# Tuning a minibinder against a bacterial Rieske domain-containing protein

How do you cover a surface where greasy side chains, acidic side chains and exposed backbone lie close together? This site on a bacterial Rieske domain-containing protein has a loop carrying tryptophan, leucine and histidine, with glutamates nearby. Burying the nonpolar parts is generally favorable, but stripping water from their polar neighbors has a cost.

Target sequence: MHRVCPLADLDEGKPFAVELADTPVVLVRQGEQVHALRDECTHAEVSLSEGELTRNGLECWLHGSCFDLRTGAPSTPPATEPVPVYAVTVIDGDVHVDVDTRTN

Starting binder, 93 residues: LPAFFRKLDALVNDENISLEELSRKWKETAVEVISELEKMKKLVNKESAEKFAKLINKVKRAAFEYKFKDVEDLKTIIRHFRMKAFRLIEENQ

The predicted pose of the binder on its target:
Amino acid sequence: MHRVCPLADLDEGKPFAVELADTPVVLVRQGEQVHALRDECTHAEVSLSEGELTRNGLECWLHGSCFDLRTGAPSTPPATEPVPVYAVTVIDGDVHVDVDTRTN
Amino acid sequence: LPAFFRKLDALVNDENISLEELSRKWKETAVEVISELEKMKKLVNKESAEKFAKLINKVKRAAFEYKFKDVEDLKTIIRHFRMKAFRLIEENQ
């Protein structure tokens, strides 16, 4: 379990890139919830944190595939494989991520 | 609409194009896309200019820093950037 940052440091819906124990992670805040996904599009080896959150999910900037924040599942082609989603806990206003525990 | 939209459509709809030729024509057309977006960036407010700058940078990376896997991979990239350019231009009319 890695303590990453205060929840207050995360802007609503804005991808935040962090590397935790050699694992690239993108954080996306939605209210009091934070989602942690592997920061790599499964269709192409580009960082998802360079994309944008859309109503269809986190959009890859190169091909436009969108990934569901909760399940990691692609909602639009060309991606067909889900991205890893990691366990997140907010403790005393701080975001903690466990890169060894996938929730998907 | 800028003429590059027709060029991008022609590339995507060419059923017999090789990856080598598609790559070459995409890179040529991407230069036109960048040039037109740069012109429009100068004519919009600061907030919109930042959106144009971000799209310009991503077109440059997609054209010159990415190794295309096959024809359908590149056509998907072209379709995506055509859509992003269209929406940004439409938003600023």
């Amino acid at each position: 379990m890695h303590r990453v940052c205060p929840l207050a440091d995360l802007d609503e819906g804005k991808p935040f890139a962090v590397e935790l124990a050699d694992t690239p992670v993108v954080l996306v805040r939605q209210g009091e919830q934070v989602h942690a996904l592997r920061d790599e599009c499964t269709h192409a080896e580009v960082s998802l944190s360079e994309g944008e959150l859309t109503r269809n999910g986190l959009e890859c900037w190169l091909h436009g595939s969108c990934f569901d924040l909760r399940t990691g599942a692609p909602s639009t082609p060309p991606a067909t494989e889900p991205v890893p989603v990691y366990a997140v806990t907010v403790i005393d206003g701080d975001v903690h991520v466990d890169v060894d525990t996938r929730t998907n | 609409l800028p003429a590059f939209f027709r060029k991008l459509d022609a590339l995507v709809n060419d059923e017999n194009i090789s990856l080598e030729e598609l790559s070459r024509k995409w890179k040529e057309t991407a230069v036109e896309v960048i040039s037109e977006l740069e012109k429009m960036k100068k004519l919009v407010n600061k907030e919109s200019a930042e959106k144009f700058a971000k799209l310009i940078n991503k077109v440059k990376r997609a054209a010159f820093e990415y190794k295309f896997k096959d024809v359908e991979d590149l056509k998907t990239i072209i379709r995506h950037f055509r859509m992003k350019a269209f929406r940004l231009i439409e938003e600023n009319q």

All structures and binding effects here, however plausible, are computed rather than measured.

The binder meets the site with helix 3, helix 4 and the loop between them. Each variant is compared with the parent sequence, meaning the best design up to that point. Target residues are always labeled as such, and all others belong to the binder.

## K58W+D73H

When K58W+D73H is applied, binding is predicted to weaken sharply. K58 on helix 3 lies against target W61 and hydrogen bonds to the backbone of target E50, while D73 on helix 4 hydrogen bonds to target H63. The variant cannot be placed reliably on the target, so its contacts are unknown, and neither change can be blamed alone. Both are dropped.

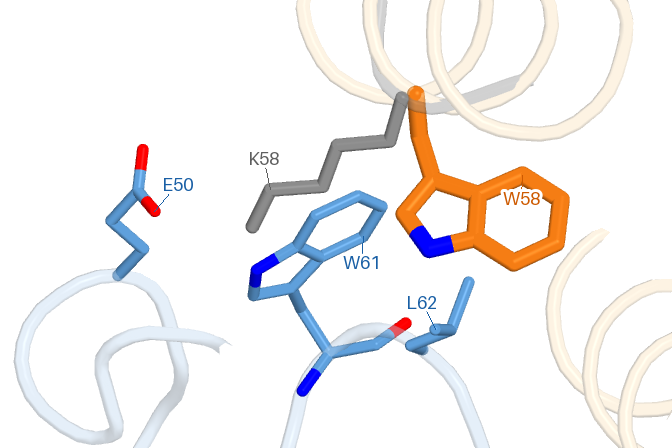
K58W laid onto the earlier design's pose near target E50, W61 and L62, with the old side chain gray, the new one orange and target residues blue. In every panel, a dashed line is a polar contact in that particular model; the text goes by what most predictions agree on, which may be fewer bonds.

## I77T

Predicted affinity after I77T stands about level with that of the parent sequence. On helix 4, isoleucine rests against target L62 and H63. Threonine instead hydrogen bonds to target H63 and the backbone of target L62, while K69 loses its bond to the backbone of target H43. Polar contacts may roughly repay the lost packing. I77 stays.

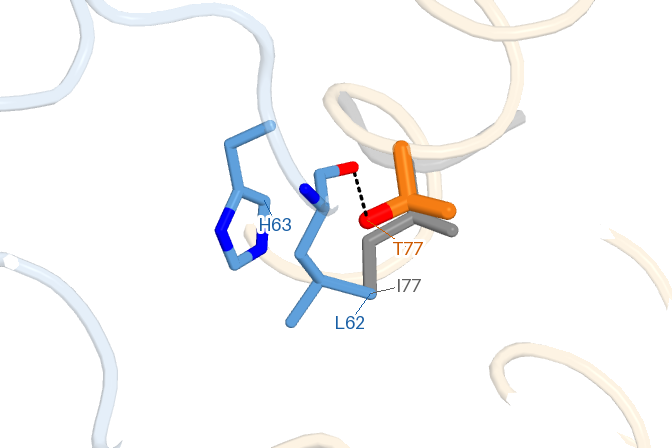
I77T beside target L62 and H63.

## K58H

The K58H change is predicted to help binding. Histidine stays against target W61, although this model lacks lysine's hydrogen bond to the backbone of target E50. Elsewhere, K54 bonds to the backbone of target G51 and H80 reaches target E59. A compact polar ring may fit beside the tryptophan in a way that lets its neighbors settle. K58H is carried forward.

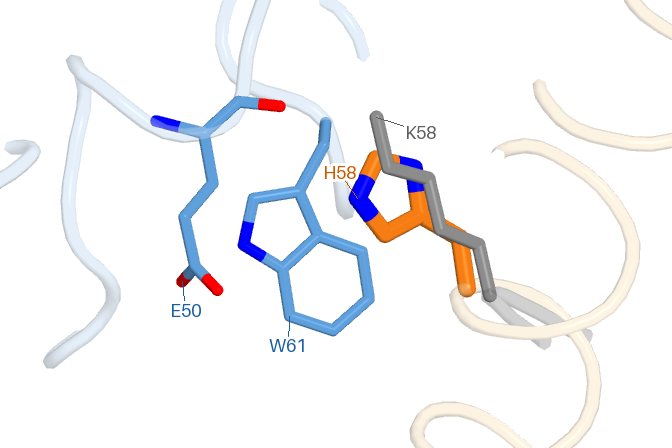
K58H beside target E50 and W61.

## R61S

The R61S variant is computed to be a worse binder than the parent sequence. R61 on helix 3 forms a salt bridge with target E50 and lies along target W61. Serine still touches the tryptophan, but loses the charge pair and probably offers too little surface to compensate. R61 stays.

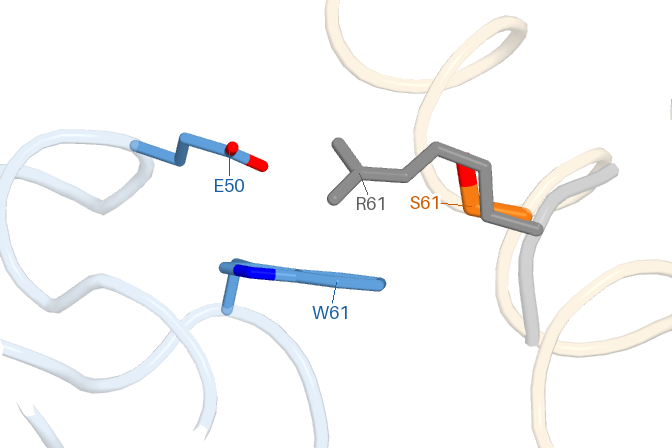
R61S beside target E50 and W61.

## A62L+H80I

Owing to A62L+H80I, the modelled complex weakens greatly. A62 on helix 3 only grazes target W61 and L62. H80 on helix 4 contacts target E59, L62, H63 and G64 and hydrogen bonds to the backbone of target W61. No trustworthy bound arrangement emerges for the variant. Crowding by leucine and loss of the histidine ring are both possible causes, and the pair is discarded.

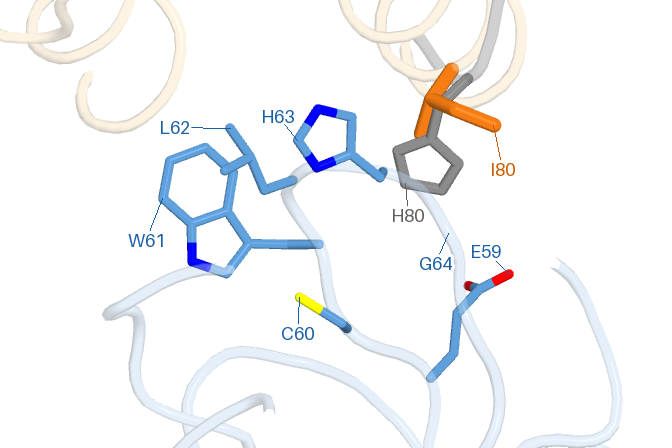
H80I with the target stretch from E59 to G64.

## F81Q

When F81Q is applied, the predicted hold on the target strengthens. Phenylalanine on helix 4 leans on target W61, whereas glutamine hydrogen bonds to the backbone of target W61 and L62. Y66 also gains contact with target H63, while H80 gives up its bond to the backbone of target W61.

An amide can both donate and accept hydrogen bonds, so it plausibly satisfies loop backbone that a phenyl ring can only cover. F81Q joins K58H in the parent sequence.

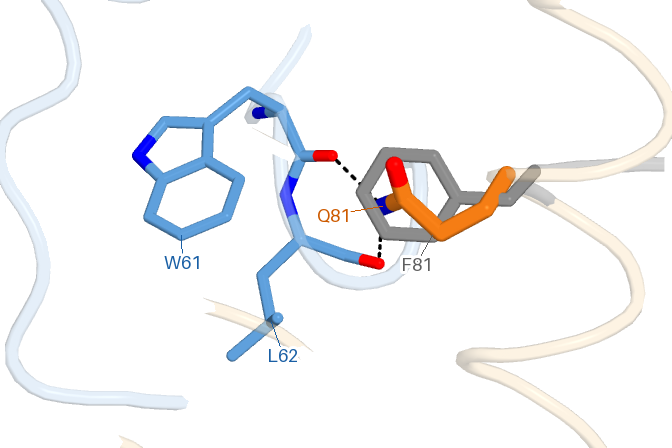
F81Q beside target W61 and L62.

## Q81R

Computed affinity after Q81R falls below that of the parent sequence. Arginine touches target W61 and bonds to its backbone, but loses glutamine's bond to target L62. A hydrogen bond from H58 to the backbone of target E50, present in the current parent's model, also disappears. Arginine's longer, donor-only side chain seems a poorer match for this loop, and Q81 stays.

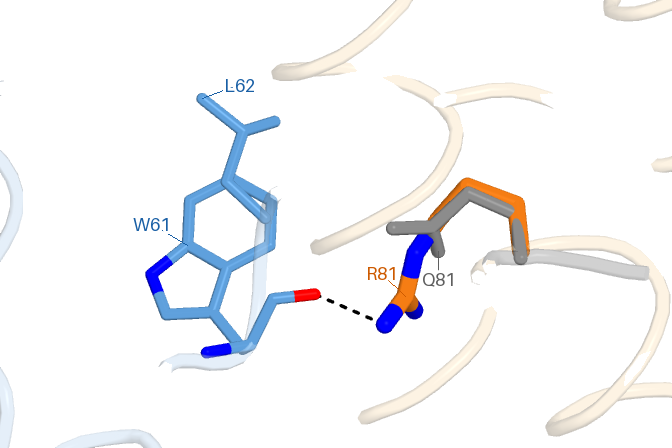
Q81R beside target W61 and L62.

## A62W

The A62W change is expected to hurt binding badly. Tryptophan presses against target W61 and L62, which alanine hardly reaches. However, H58 loses its bond to the backbone of target E50, and K84 loses its salt bridges with target E52 and E59. The bulky ring probably acts as a wedge, gaining local contact while disturbing the wider interface. A62 is retained.

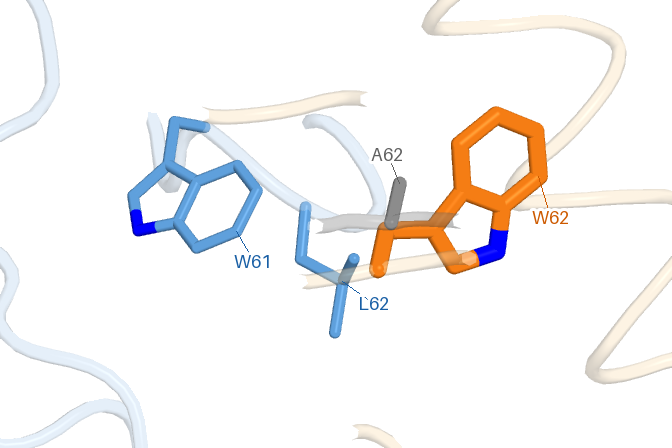
A62W beside target W61 and L62.

## K54N

The K54N variant is predicted to bind less well than the parent sequence. From helix 3, lysine hydrogen bonds to the backbone of target E50 and G51. Asparagine makes no lasting contact, probably because it is too short, and the K84 salt bridges to target E52 and E59 vanish too. K54 stays.

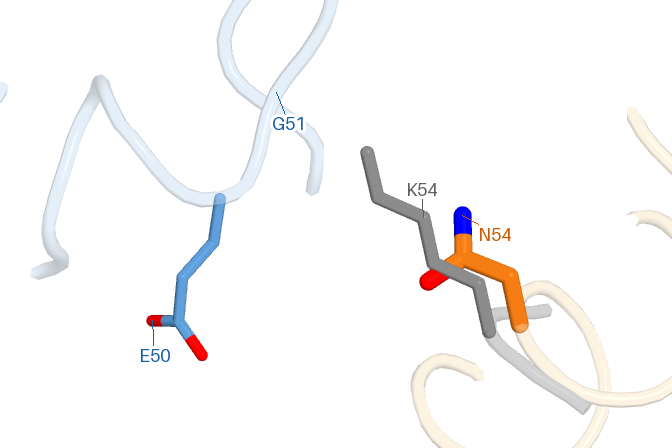
K54N beside target E50 and G51.

## H58Y

Owing to H58Y, the complex is expected to weaken. Tyrosine reproduces histidine's contact with target W61 and its bond to the backbone of target E50, so the local contacts do not explain the drop. K54 does lose its bond to the backbone of target G51, perhaps because the larger ring displaces it. The change is not kept.

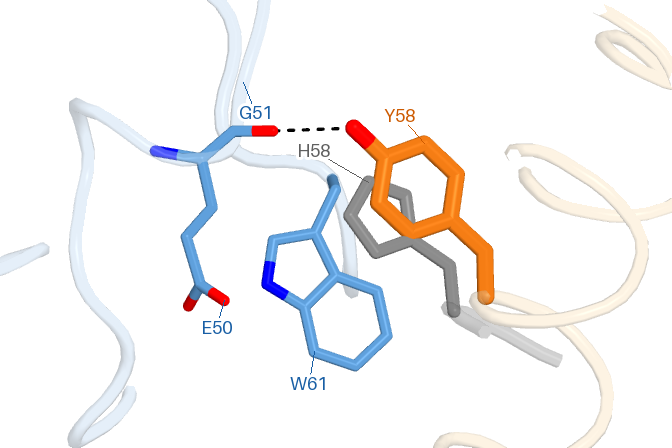
H58Y beside target E50, G51 and W61.

## H58I

When H58I is applied, modelled binding weakens. Isoleucine still meets target W61, but its side chain cannot make histidine's hydrogen bond to the backbone of target E50. Nonpolar contact with the tryptophan appears to be only part of this position's job. H58 remains.

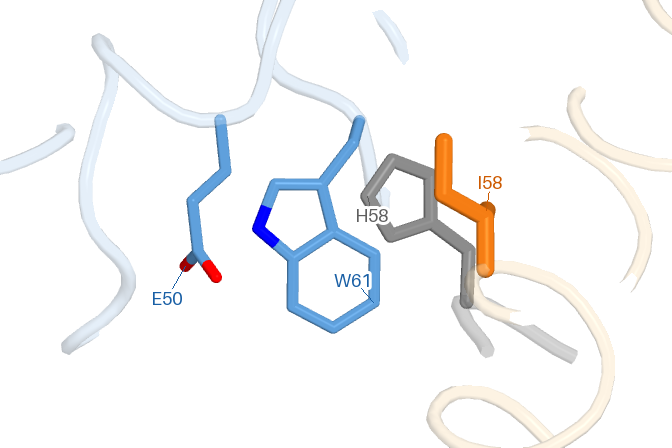
H58I beside target E50 and W61.

## R61Y

Expected affinity after R61Y is roughly level with that of the parent sequence. Tyrosine gives up the salt bridge with target E50 but covers target L62 as well as target W61. Nearby hydrogen bonds reshuffle: H58 moves from the backbone of target E50 to its side chain, K84 gains a bond to the target backbone, and K54 and K69 lose bonds to target G51 and H43, respectively.

Set beside R61S, this suggests that the salt bridge is replaceable if other contacts make up for it. With no clear gain, R61 stays.

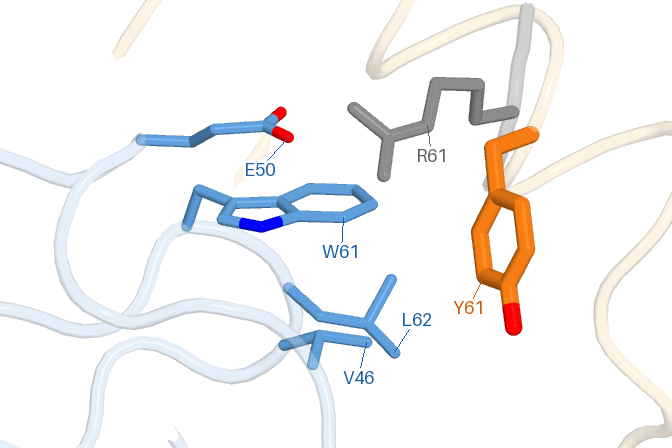
R61Y among target V46, E50, W61 and L62.

## H80F+K84R

The H80F+K84R change helps predicted binding. Both positions lie on helix 4. Phenylalanine sits against target E59, W61, H63 and G64, just as histidine does. Arginine exchanges lysine's salt bridges with target E52 and E59 for a hydrogen bond to the backbone of target W61. H58 now rests against target E50 instead of bonding to its backbone.

H80 has made no backbone bond since F81Q, so a nonpolar ring may fill that space better. The arginine could equally be responsible, since neither change is tested alone. Both enter the parent sequence.

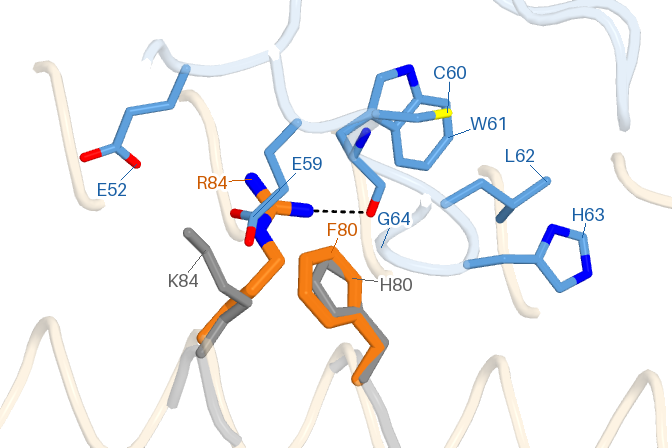
H80F+K84R with target E52 and the target stretch from E59 to G64.

## D73V

The D73V variant is modelled as a poorer binder than the parent sequence. Valine loses aspartate's hydrogen bond to target H63 and only brushes target H43. Y66 shifts from target L62 and H63 to target V46, and T76 also leaves target H63. The aspartate may therefore help organize its neighbors around that histidine. D73 is retained.

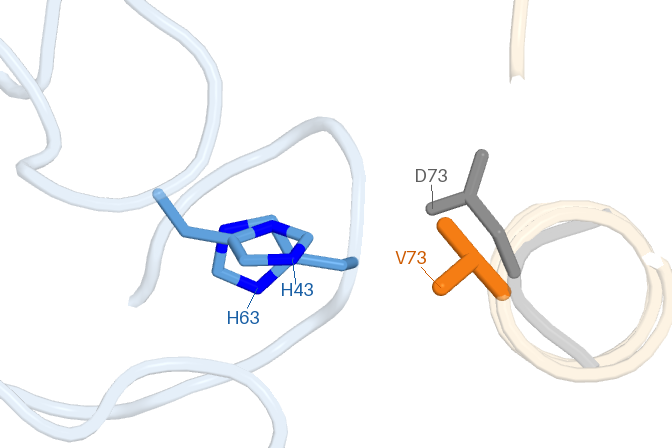
D73V beside target H43 and H63.

## R87E

Owing to R87E, the complex is predicted to loosen. R87 on helix 4 forms a salt bridge with target E59, whereas glutamate finds no stable partner. Reversing the charge removes an attraction and probably adds repulsion at this acidic edge. R87 stays.

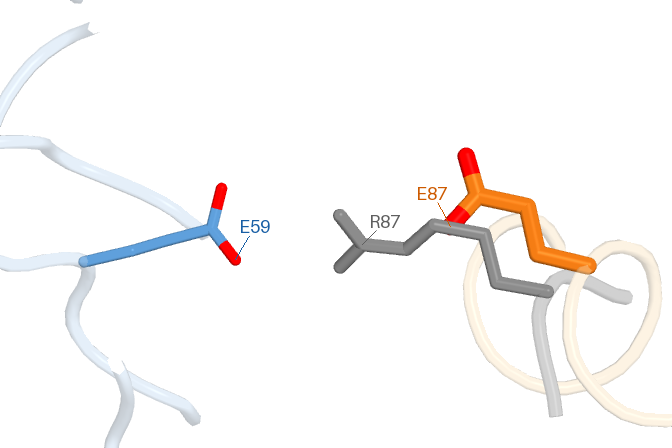
R87E beside target E59.

## H58K+T76Q

When H58K+T76Q is applied, computed binding drops steeply. Lysine keeps contact with target W61 but loses histidine's contact with target E50, and K54 loses its bond to that glutamate's backbone. On helix 4, glutamine preserves threonine's contacts with target H63 and P78 and adds a bond to the backbone of target H63, while Y66 moves off that residue.

The earlier K58H result makes the return to lysine a suspect, but T76Q may contribute too. Neither is kept.

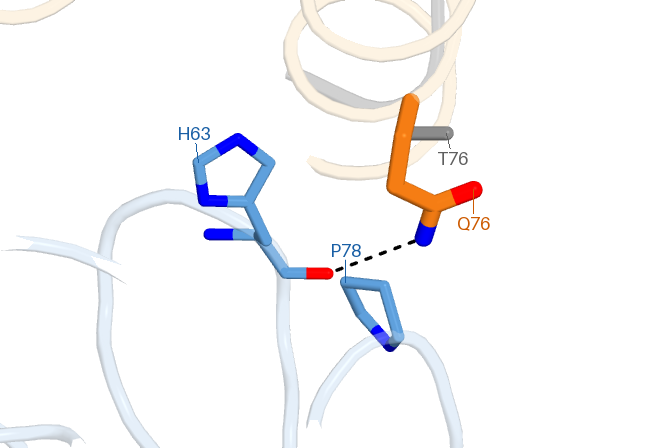
T76Q beside target H63 and P78.

## H58M

Predicted affinity after H58M stands far below that of the parent sequence. Methionine touches target W61 but no longer target E50. This fits a preference for a compact polar ring here, although the contacts do not explain the size of the loss. H58 stays.

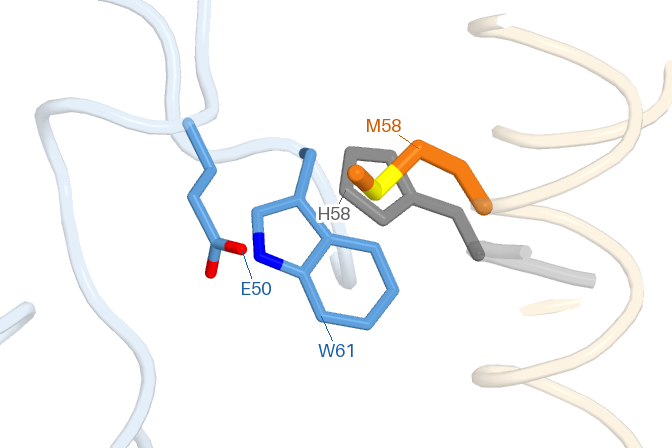
H58M beside target E50 and W61.

## Y66I

The Y66I change is about neutral for predicted binding. From the loop between the helices, tyrosine contacts target L62 and H63, while isoleucine keeps only the leucine. Nonpolar contact with target L62 may be enough here. The parent sequence keeps Y66.

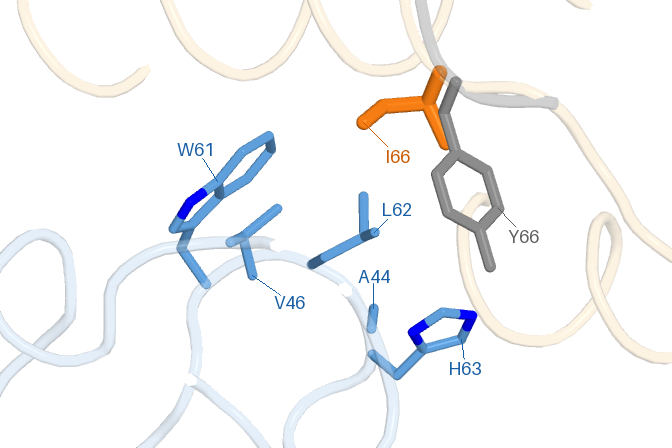
Y66I among target A44, V46, W61, L62 and H63.

## K58H+H80F+F81Q+K84R

The best design overall carries these four changes. It is predicted to bind far better than the start, and its interface is modelled with confidence.

Final sequence: LPAFFRKLDALVNDENISLEELSRKWKETAVEVISELEKMKKLVNKESAEKFAKLINHVKRAAFEYKFKDVEDLKTIIRFQRMRAFRLIEENQ

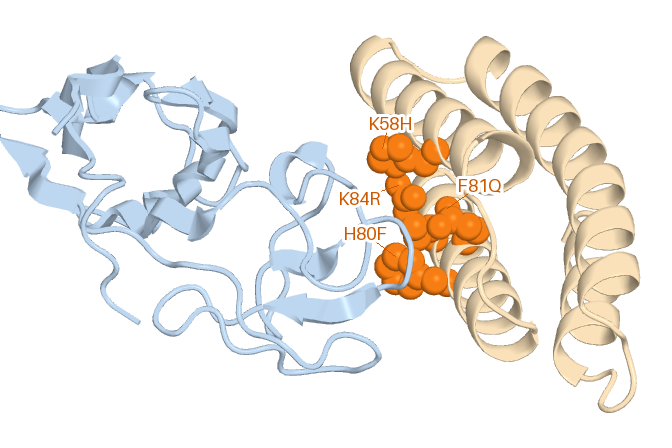
The whole final complex, with the target pale blue, the binder pale orange and side chains that differ from the start as orange spheres.

## What this target wants from a binder

The predictions favor a binder that covers the target's W61, L62 and H63 while hydrogen bonding to that loop's backbone. On helix 4, glutamine at 81 does better than phenylalanine or arginine, and F80 and R84 are favored as a pair. Aspartate at 73 suits target H63, and a positive charge at 87 suits target E59.

On helix 3, the predictions favor a long hydrogen bond donor at 54, histidine at 58 beside target E50 and W61, and a small residue at 62. Position 61 appears to need a large side chain, with arginine and tyrosine about equal. There is also some freedom at 66, which accepts isoleucine, and at 77, which accepts threonine.

The models argue against tryptophan's bulk at 62, short side chains at 54 or 61, valine at 73, an acid at 87 and every alternative to histidine tried at 58.